The target is a DUF6884 domain-containing protein from Archaea.

Target sequence: MITIKVALVTACGAKKENTPQPAGKLYKSSRIRHLYRRSKELGLPFYILSAKYGLVNADTVIEPYDKVMTPERAAELLPQVREVIKNFDLIIFYKGGARKEYRELIEKACKETGTRLISFGYGNMGDIRNLDKILEGALYGI

Starting nanobody, numbered sequentially along the chain: QVQLVESGGGLVQVGGSLRLSCVVSGSVPGIVFMGWYRQAPGKRREMVADIILGGLKDYAGSVKGRFTISRDNAKKTSYLQMNNVKPEDTGVYYCRLFNSRTYWGQGTQVTVSS

The two are predicted to dock like this:
Amino acid sequence: MITIKVALVTACGAKKENTPQPAGKLYKSSRIRHLYRRSKELGLPFYILSAKYGLVNADTVIEPYDKVMTPERAAELLPQVREVIKNFDLIIFYKGGARKEYRELIEKACKETGTRLISFGYGNMGDIRNLDKILEGALYGI
Amino acid sequence: QVQLVESGGGLVQVGGSLRLSCVVSGSVPGIVFMGWYRQAPGKRREMVADIILGGLKDYAGSVKGRFTISRDNAKKTSYLQMNNVKPEDTGVYYCRLFNSRTYWGQGTQVTVSS
Repeated sequence: MITIKVALVTACGAKKENTPQPAGKLYKSSRIRHLYRRSKELGLPFYILSAKYGLVNADTVIEPYDKVMTPERAAELLPQVREVIKNFDLIIFYKGGARKEYRELIEKACKETGTRLISFGYGNMGDIRNLDKILEGALYGI
Repeated sequence: QVQLVESGGGLVQVGGSLRLSCVVSGSVPGIVFMGWYRQAPGKRREMVADIILGGLKDYAGSVKGRFTISRDNAKKTSYLQMNNVKPEDTGVYYCRLFNSRTYWGQGTQVTVSS
């Protein structure tokens, strides 16, 4: 049996708690909190693409911040994002709520590492509830 | 017990350079973020530079291109190289360490004079 290493990724949110939290709980975003819960239920590594921290594990305690993802910042983050991405065979990216700079960063990193990227979800919380089916569908073609 | 001791502060001329050092003593478990903050009189303490996961660096916009943060893990030391200093860089500079909780140094005064 070939084991496929998969990670779930989403972009950070604008509104944050006022104190340090695990990255999956830092953002006042129902999207991110729902994804975090589902990732735990499925045993799926979950990372948040942060304008300050790069690609950070959702369990890592980080601080609130006020940094915007600009094209310049995305370029600064790319090496760190590649280093995380290269450990996986498949990235499943929830794209709902993501500005183009986040999408382009993850797309570029996956292209450069040769990691497969599948995007899903755009403003639709139902896809999060069906994450197990999204994952199964992604793995079907492997 | 964890202690952070800053050194290297003092008087520097506009356009000049200064290097701050922060030595960490004691045992600090886990992932460690190191940084420099500063506080001018009557103002809030603000981030100047951080070293975070994977060696990523983050700088305040006002110092980007002029200041450089670095660390020497063997010496448990963080450095802030301040180049082309400006009057607005005047303040007390604090070394900071974060590993789920925050540790601060006592601060070192930097005064930029014309």

All structures and binding effects described here are computed, and none has been measured.

## Step 1: Position 50

The first substitution is aspartate 50 to glycine in the binder's CDR2, where Asp50 forms a salt bridge with target Lys52. By the model, the variant is less likely to bind. It has no reliable placement on the target, probably because glycine leaves the lysine without this charged partner. The starting sequence remains the working design.

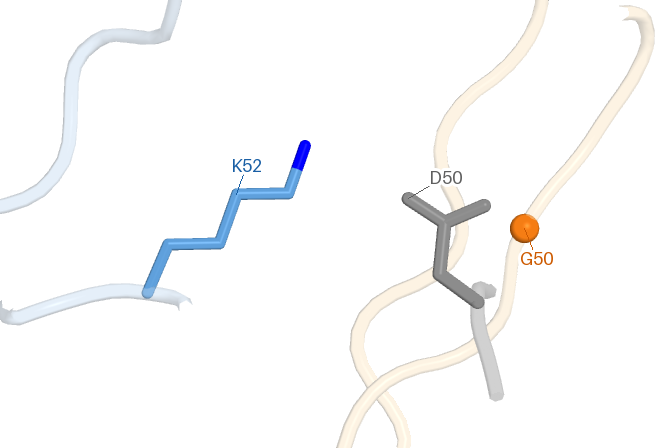
Aspartate 50 to glycine beside target Lys52, with the old side chain in gray, the new residue in orange and the target in blue. In every panel, a dashed line is a polar contact in that particular model; some don't hold up in repeat predictions, and the text doesn't count them.

## Step 2: Position 96

In CDR3, binder Arg96 pairs with target Glu63, and this step changes arginine 96 to tyrosine. Predicted binding becomes less likely, so arginine stays. The model cannot settle on a complex, plausibly because a neutral ring cannot replace the attraction between opposite charges.

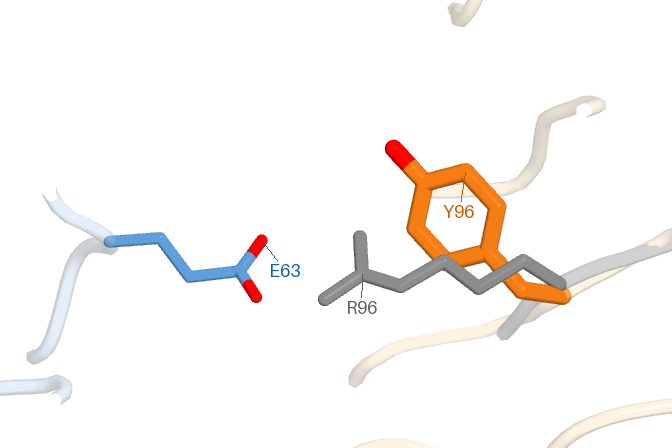
Arginine 96 to tyrosine near target Glu63, with the variant overlaid on the earlier pose.

## Step 3: Position 56

The substitution is leucine 56 to phenylalanine, at a CDR2 residue that rests against target Tyr53 and Leu77. The model rates this variant less likely to bind, and it is set aside. No dependable pose emerges. Both side chains are hydrophobic, so the difficulty may be the ring's bulk and shape.

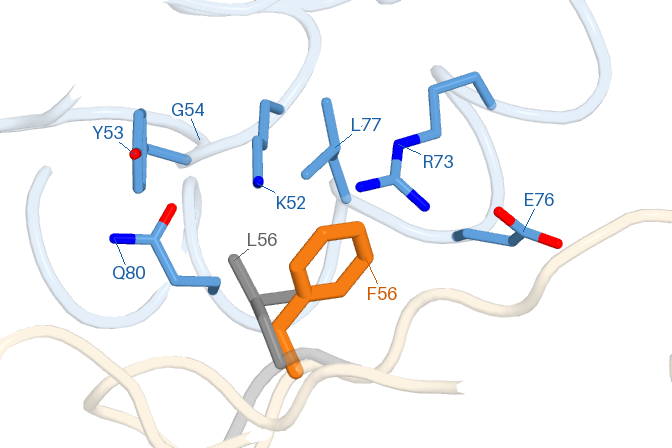
Leucine 56 to phenylalanine among target Tyr53, Arg73, Glu76, Leu77 and Gln80.

## Step 4: Position 33

Binder Phe33, in CDR1, lies against target Tyr53, and the step takes phenylalanine 33 to leucine. The result is far more likely to bind, by the model, and becomes the working design. Leu33 only grazes target Lys52 and Glu63, but neighbouring binder Val32 now meets Tyr53. Removing the ring may let the loop sit more comfortably.

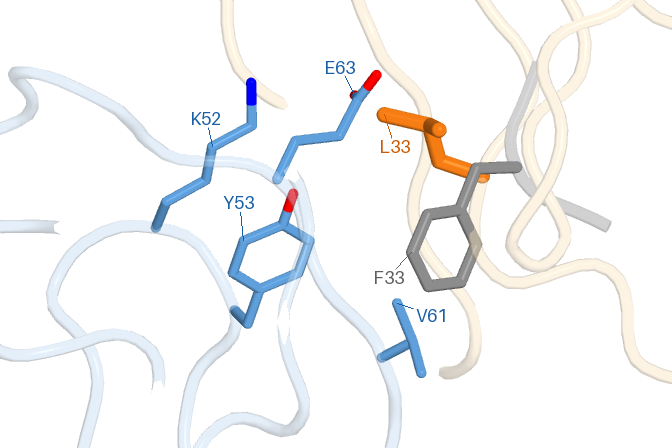
Phenylalanine 33 to leucine near target Lys52, Tyr53, Val61 and Glu63.

## Step 5: Positions 56, 58 and 98

This step combines leucine 56 to phenylalanine, aspartate 58 to tyrosine and phenylalanine 98 to tyrosine. Binder Leu56 now contacts target Tyr53, Leu77 and Gln80, Asp58 forms salt bridges with target Lys52 and Lys67, and Phe98 covers target Pro20, Val61, Ile62 and Glu63. The computed chance of binding falls sharply, and all are discarded. The pose is uncertain. Lost charge pairing may compound the already unfavorable ring at 56, but the effects cannot be separated.

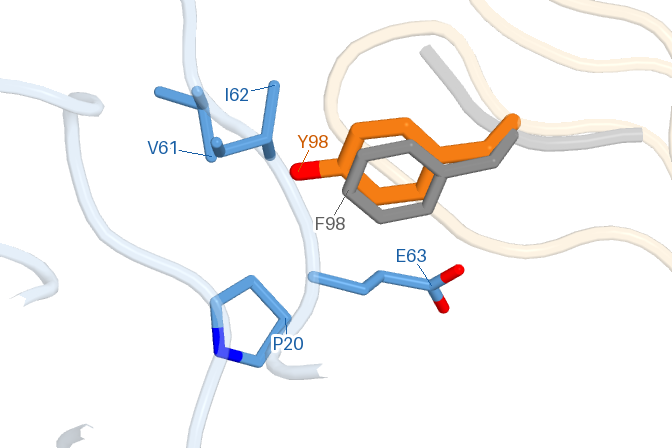
Phenylalanine 98 to tyrosine near target Pro20, Val61, Ile62 and Glu63, overlaid on the earlier pose.

## Step 6: Positions 50, 96 and 98

The substitutions are aspartate 50 to glutamate, arginine 96 to valine and phenylalanine 98 to asparagine. The original residues supply the salt bridges to target Lys52 and Glu63 and the packing around target Val61. Binding is much less likely in the model, and the working design stands. No convincing complex forms, perhaps because CDR3 loses both charge and hydrophobic surface. Whether glutamate alone would serve at 50 remains open.

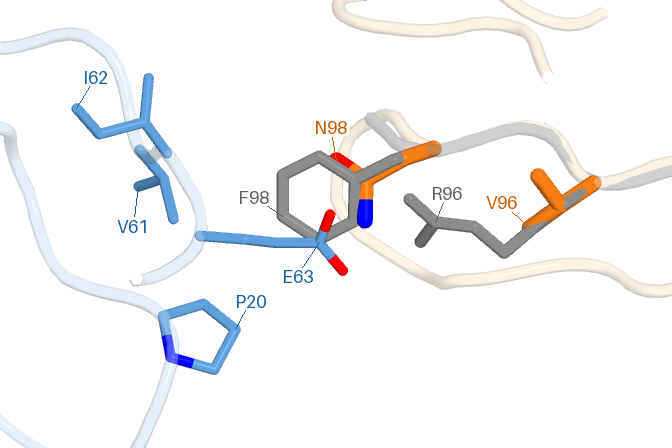
Phenylalanine 98 to asparagine and arginine 96 to valine near target Pro20, Val61 and Glu63, overlaid on the earlier pose.

## Step 7: Positions 52, 56 and 102

Here the binder receives isoleucine 52 to valine, leucine 56 to histidine and threonine 102 to arginine. Ile52 lies against target Lys52 and Tyr53, Leu56 against Tyr53, Leu77 and Gln80, and Thr102 just brushes Glu63. The model considers the combination less likely to bind, and it is dropped.

Val52 keeps its contacts, while His56 leaves Tyr53 and hydrogen-bonds to the backbone of target Glu76. Binder Arg102 and Asp58 gain salt bridges to target Glu63 and Arg73, respectively, but framework Lys64 loses its bridge to Glu76. The new polar contacts apparently fail to offset the losses.

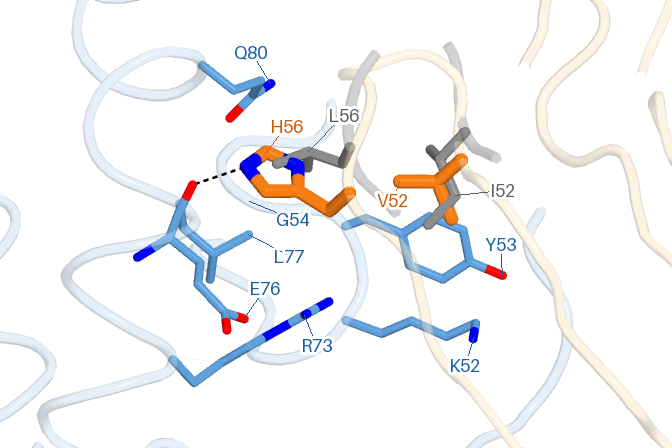
Leucine 56 to histidine and isoleucine 52 to valine near target Lys52, Tyr53, Glu76, Leu77 and Gln80.

## Step 8: Position 57

The substitution is lysine 57 to leucine, at a CDR2 residue whose backbone hydrogen-bonds to target Arg73. This variant is more likely to bind, according to the model, and is carried forward. The hydrogen bond persists, so the contacts do not explain the gain. Removing a positive charge near the arginine is one possible reason.

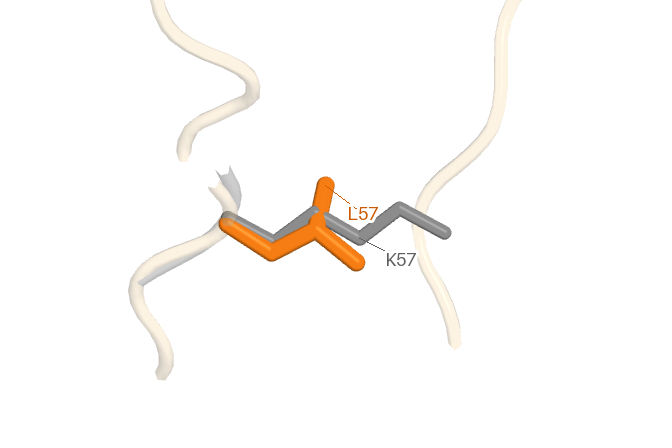
Lysine 57 to leucine, with no target residue near enough to be drawn.

## Step 9: Position 98

Phenylalanine 98 to asparagine is now tried alone, replacing the binder ring that covers target Pro20, Val61, Ile62 and Glu63. The predicted likelihood of binding drops, and phenylalanine is retained. Asn98 reaches only Glu63. Binder Val32 gains contact with target Thr60, and Thr102 hydrogen-bonds to Glu63, but neither seems to make up for uncovering a largely hydrophobic patch.

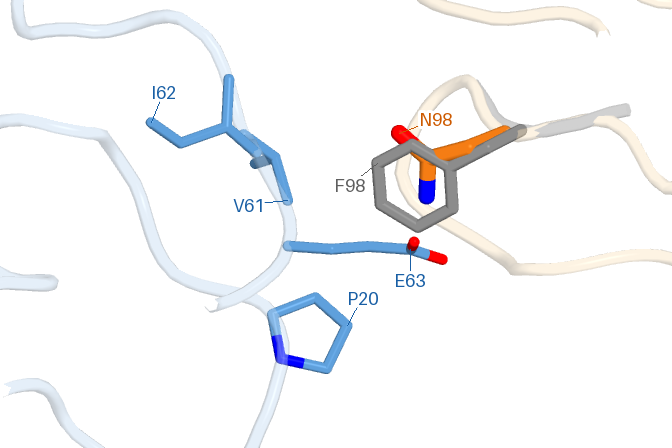
Phenylalanine 98 to asparagine beside target Pro20, Val61, Ile62 and Glu63.

## Step 10: Positions 57, 96 and 98

Leucine 57 to phenylalanine accompanies arginine 96 to phenylalanine and phenylalanine 98 to serine. These binder positions provide the backbone bond to target Arg73, the salt bridge to Glu63 and the cover over the Val61 patch. By the model, the variant is far less likely to bind and is not kept. Its placement is unresolved. The CDR3 substitutions remove features that earlier steps suggest are important, leaving the effect of Phe57 unknown.

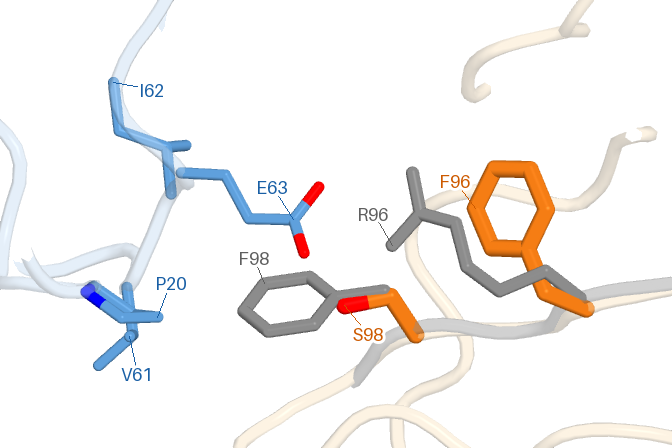
Phenylalanine 98 to serine and arginine 96 to phenylalanine near target Pro20, Val61 and Glu63, overlaid on the earlier pose.

## Step 11: Position 50

Aspartate 50 to glutamine puts a neutral amide in place of the binder carboxylate paired with target Lys52. The model finds binding much less likely, so aspartate remains. Gln50 scarcely reaches the lysine, and although binder Leu33 gains contact with target Glu63, the losses spread along CDR2. Leu57 gives up its bond to Arg73, and Asp58 loses its bridge to Lys52 and its packing on Lys67. Asp50 therefore seems to help hold the whole loop in position.

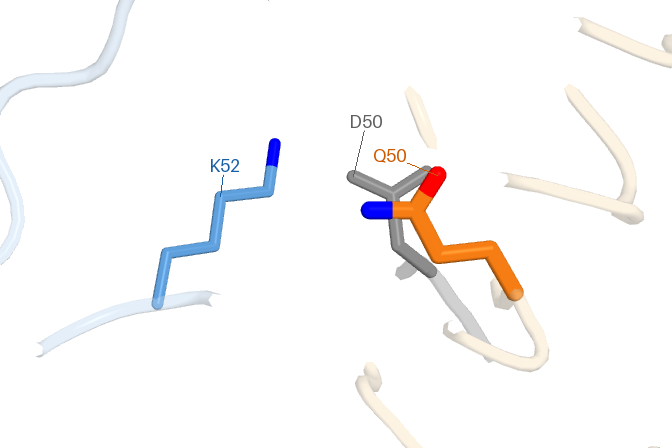
Aspartate 50 to glutamine beside target Lys52.

## Step 12: Positions 56, 57 and 98

The step joins leucine 56 to lysine, leucine 57 to phenylalanine and phenylalanine 98 to isoleucine. In the working design, these residues contact the target's Tyr53 and Leu77 surface, Arg73 and the Val61 patch, respectively. The variant is predicted to be far less likely to bind and is abandoned. It yields no trustworthy pose. A charge against hydrophobic surface at 56 and reduced coverage at 98 could both contribute.

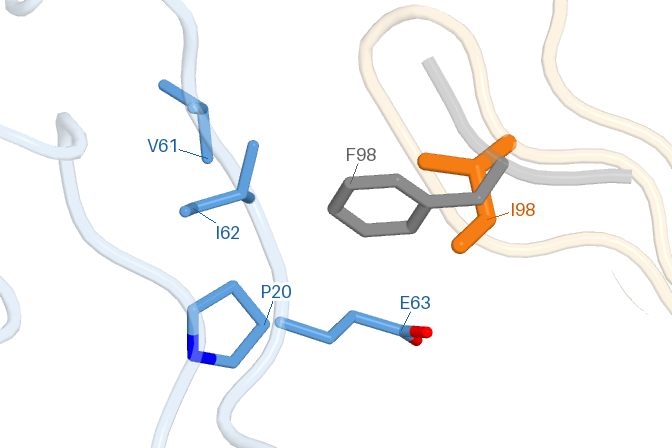
Phenylalanine 98 to isoleucine near target Pro20, Val61, Ile62 and Glu63, overlaid on the earlier pose.

## Step 13: Position 32

Binder Val32 touches target Tyr53 from CDR1, and the substitution is valine 32 to phenylalanine. The model judges the variant less likely to bind, and valine stays. Phe32 keeps Tyr53 and adds target Thr60 and Ile62, while binder Thr102 hydrogen-bonds to Glu63. These added contacts do not account for the decline, though the ring may crowd the loop.

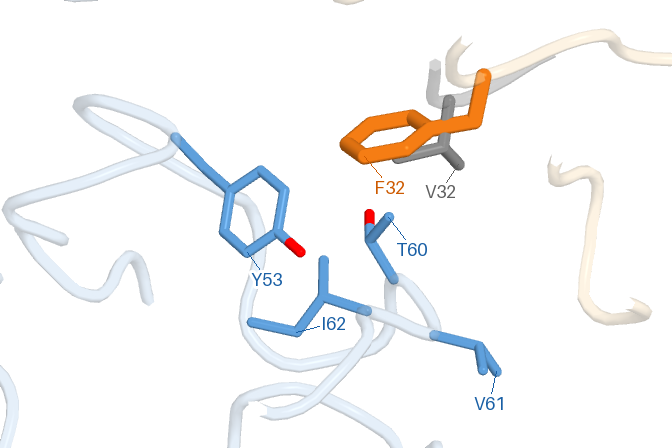
Valine 32 to phenylalanine among target Tyr53, Thr60, Val61 and Ile62.

## Step 14: Positions 29, 34 and 56

The substitutions are proline 29 to serine, methionine 34 to isoleucine and leucine 56 to isoleucine. Neither CDR1 residue has a lasting target contact, whereas Leu56 meets target Tyr53, Leu77 and Gln80. Together they make the binder more likely to bind, by the model, and all enter the working design. Ile56 keeps the same partners, and Ser29 and Ile34 still make no steady contact. A subtle change in fit or loop shape is possible, but no single substitution can be credited.

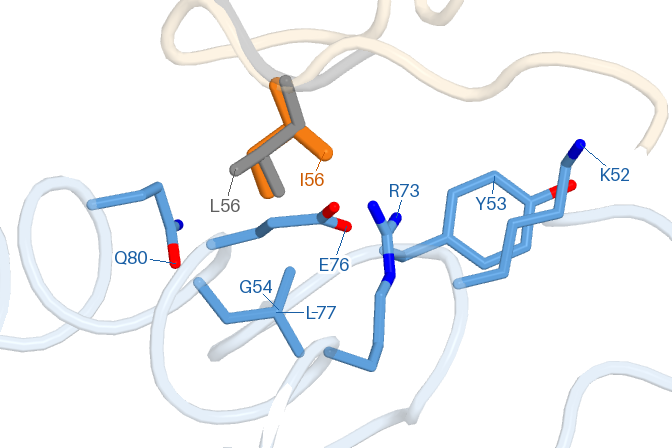
Leucine 56 to isoleucine among target Tyr53, Arg73, Glu76, Leu77 and Gln80.

## Step 15: Positions 32, 52 and 56

This step makes valine 32 to isoleucine, isoleucine 52 to valine and isoleucine 56 to valine. All these binder residues touch target Tyr53, with Ile52 also meeting Lys52, and Ile56 meeting Leu77 and Gln80. Binding becomes less likely in the model, leaving the working design unchanged. Ile32 stays on Tyr53, but Val52 loses Lys52, Val56 loses Tyr53, and binder Ser100 no longer rests on target Val61. The shortened CDR2 side chains probably pack less completely.

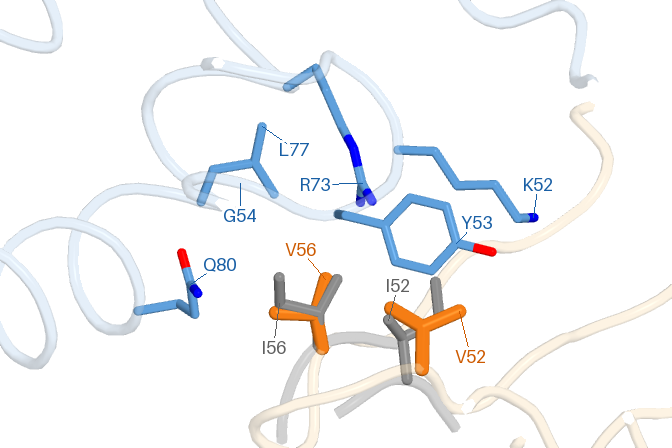
Isoleucine 56 to valine and isoleucine 52 to valine near target Lys52, Tyr53, Leu77 and Gln80.

## The resulting design and the target's preferences

The best design is that of step 14, carrying Ser29, Leu33, Ile34, Ile56 and Leu57. By the model, it is far more likely to bind than the starting nanobody, and its interface is confidently predicted.

Final sequence: QVQLVESGGGLVQVGGSLRLSCVVSGSVSGIVLIGWYRQAPGKRREMVADIILGGILDYAGSVKGRFTISRDNAKKTSYLQMNNVKPEDTGVYYCRLFNSRTYWGQGTQVTVSS

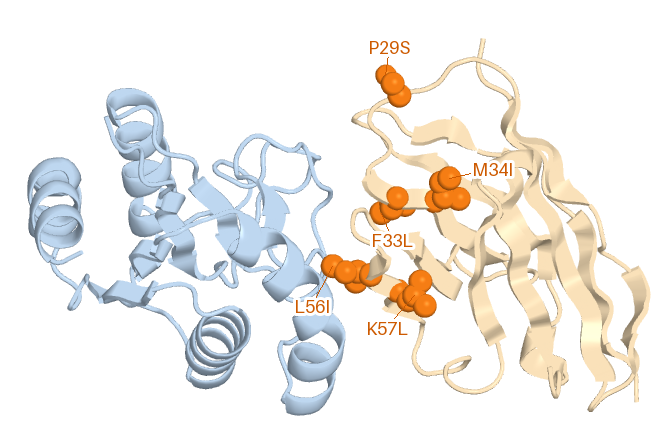
The final complex, with the target in pale blue, the binder in pale orange and side chains differing from the start as orange spheres.

The predictions favor complementary charges, above all binder Asp50 against target Lys52 and Arg96 against target Glu63. Binder Asp58 also pairs with target Lys52 and Lys67, and Lys64 with target Glu72 and Glu76, although neither is tested alone.

Around target Tyr53, the model prefers aliphatic side chains of moderate size: binder Val32, Ile52 and isoleucine or leucine at 56, with leucine nearby at 33. Leucine is favored over lysine at 57, where the backbone bonds to target Arg73. The target patch of Pro20, Val61 and Ile62 is best served, among the residues tried, by binder Phe98, with Ser100 alongside.

The predictions argue against neutralizing positions 50 or 96, placing phenylalanine at 32, 33 or 56, shortening 52 and 56 together, or putting a small polar residue at 98. They also suggest that new contacts seldom repay the loss of established ones.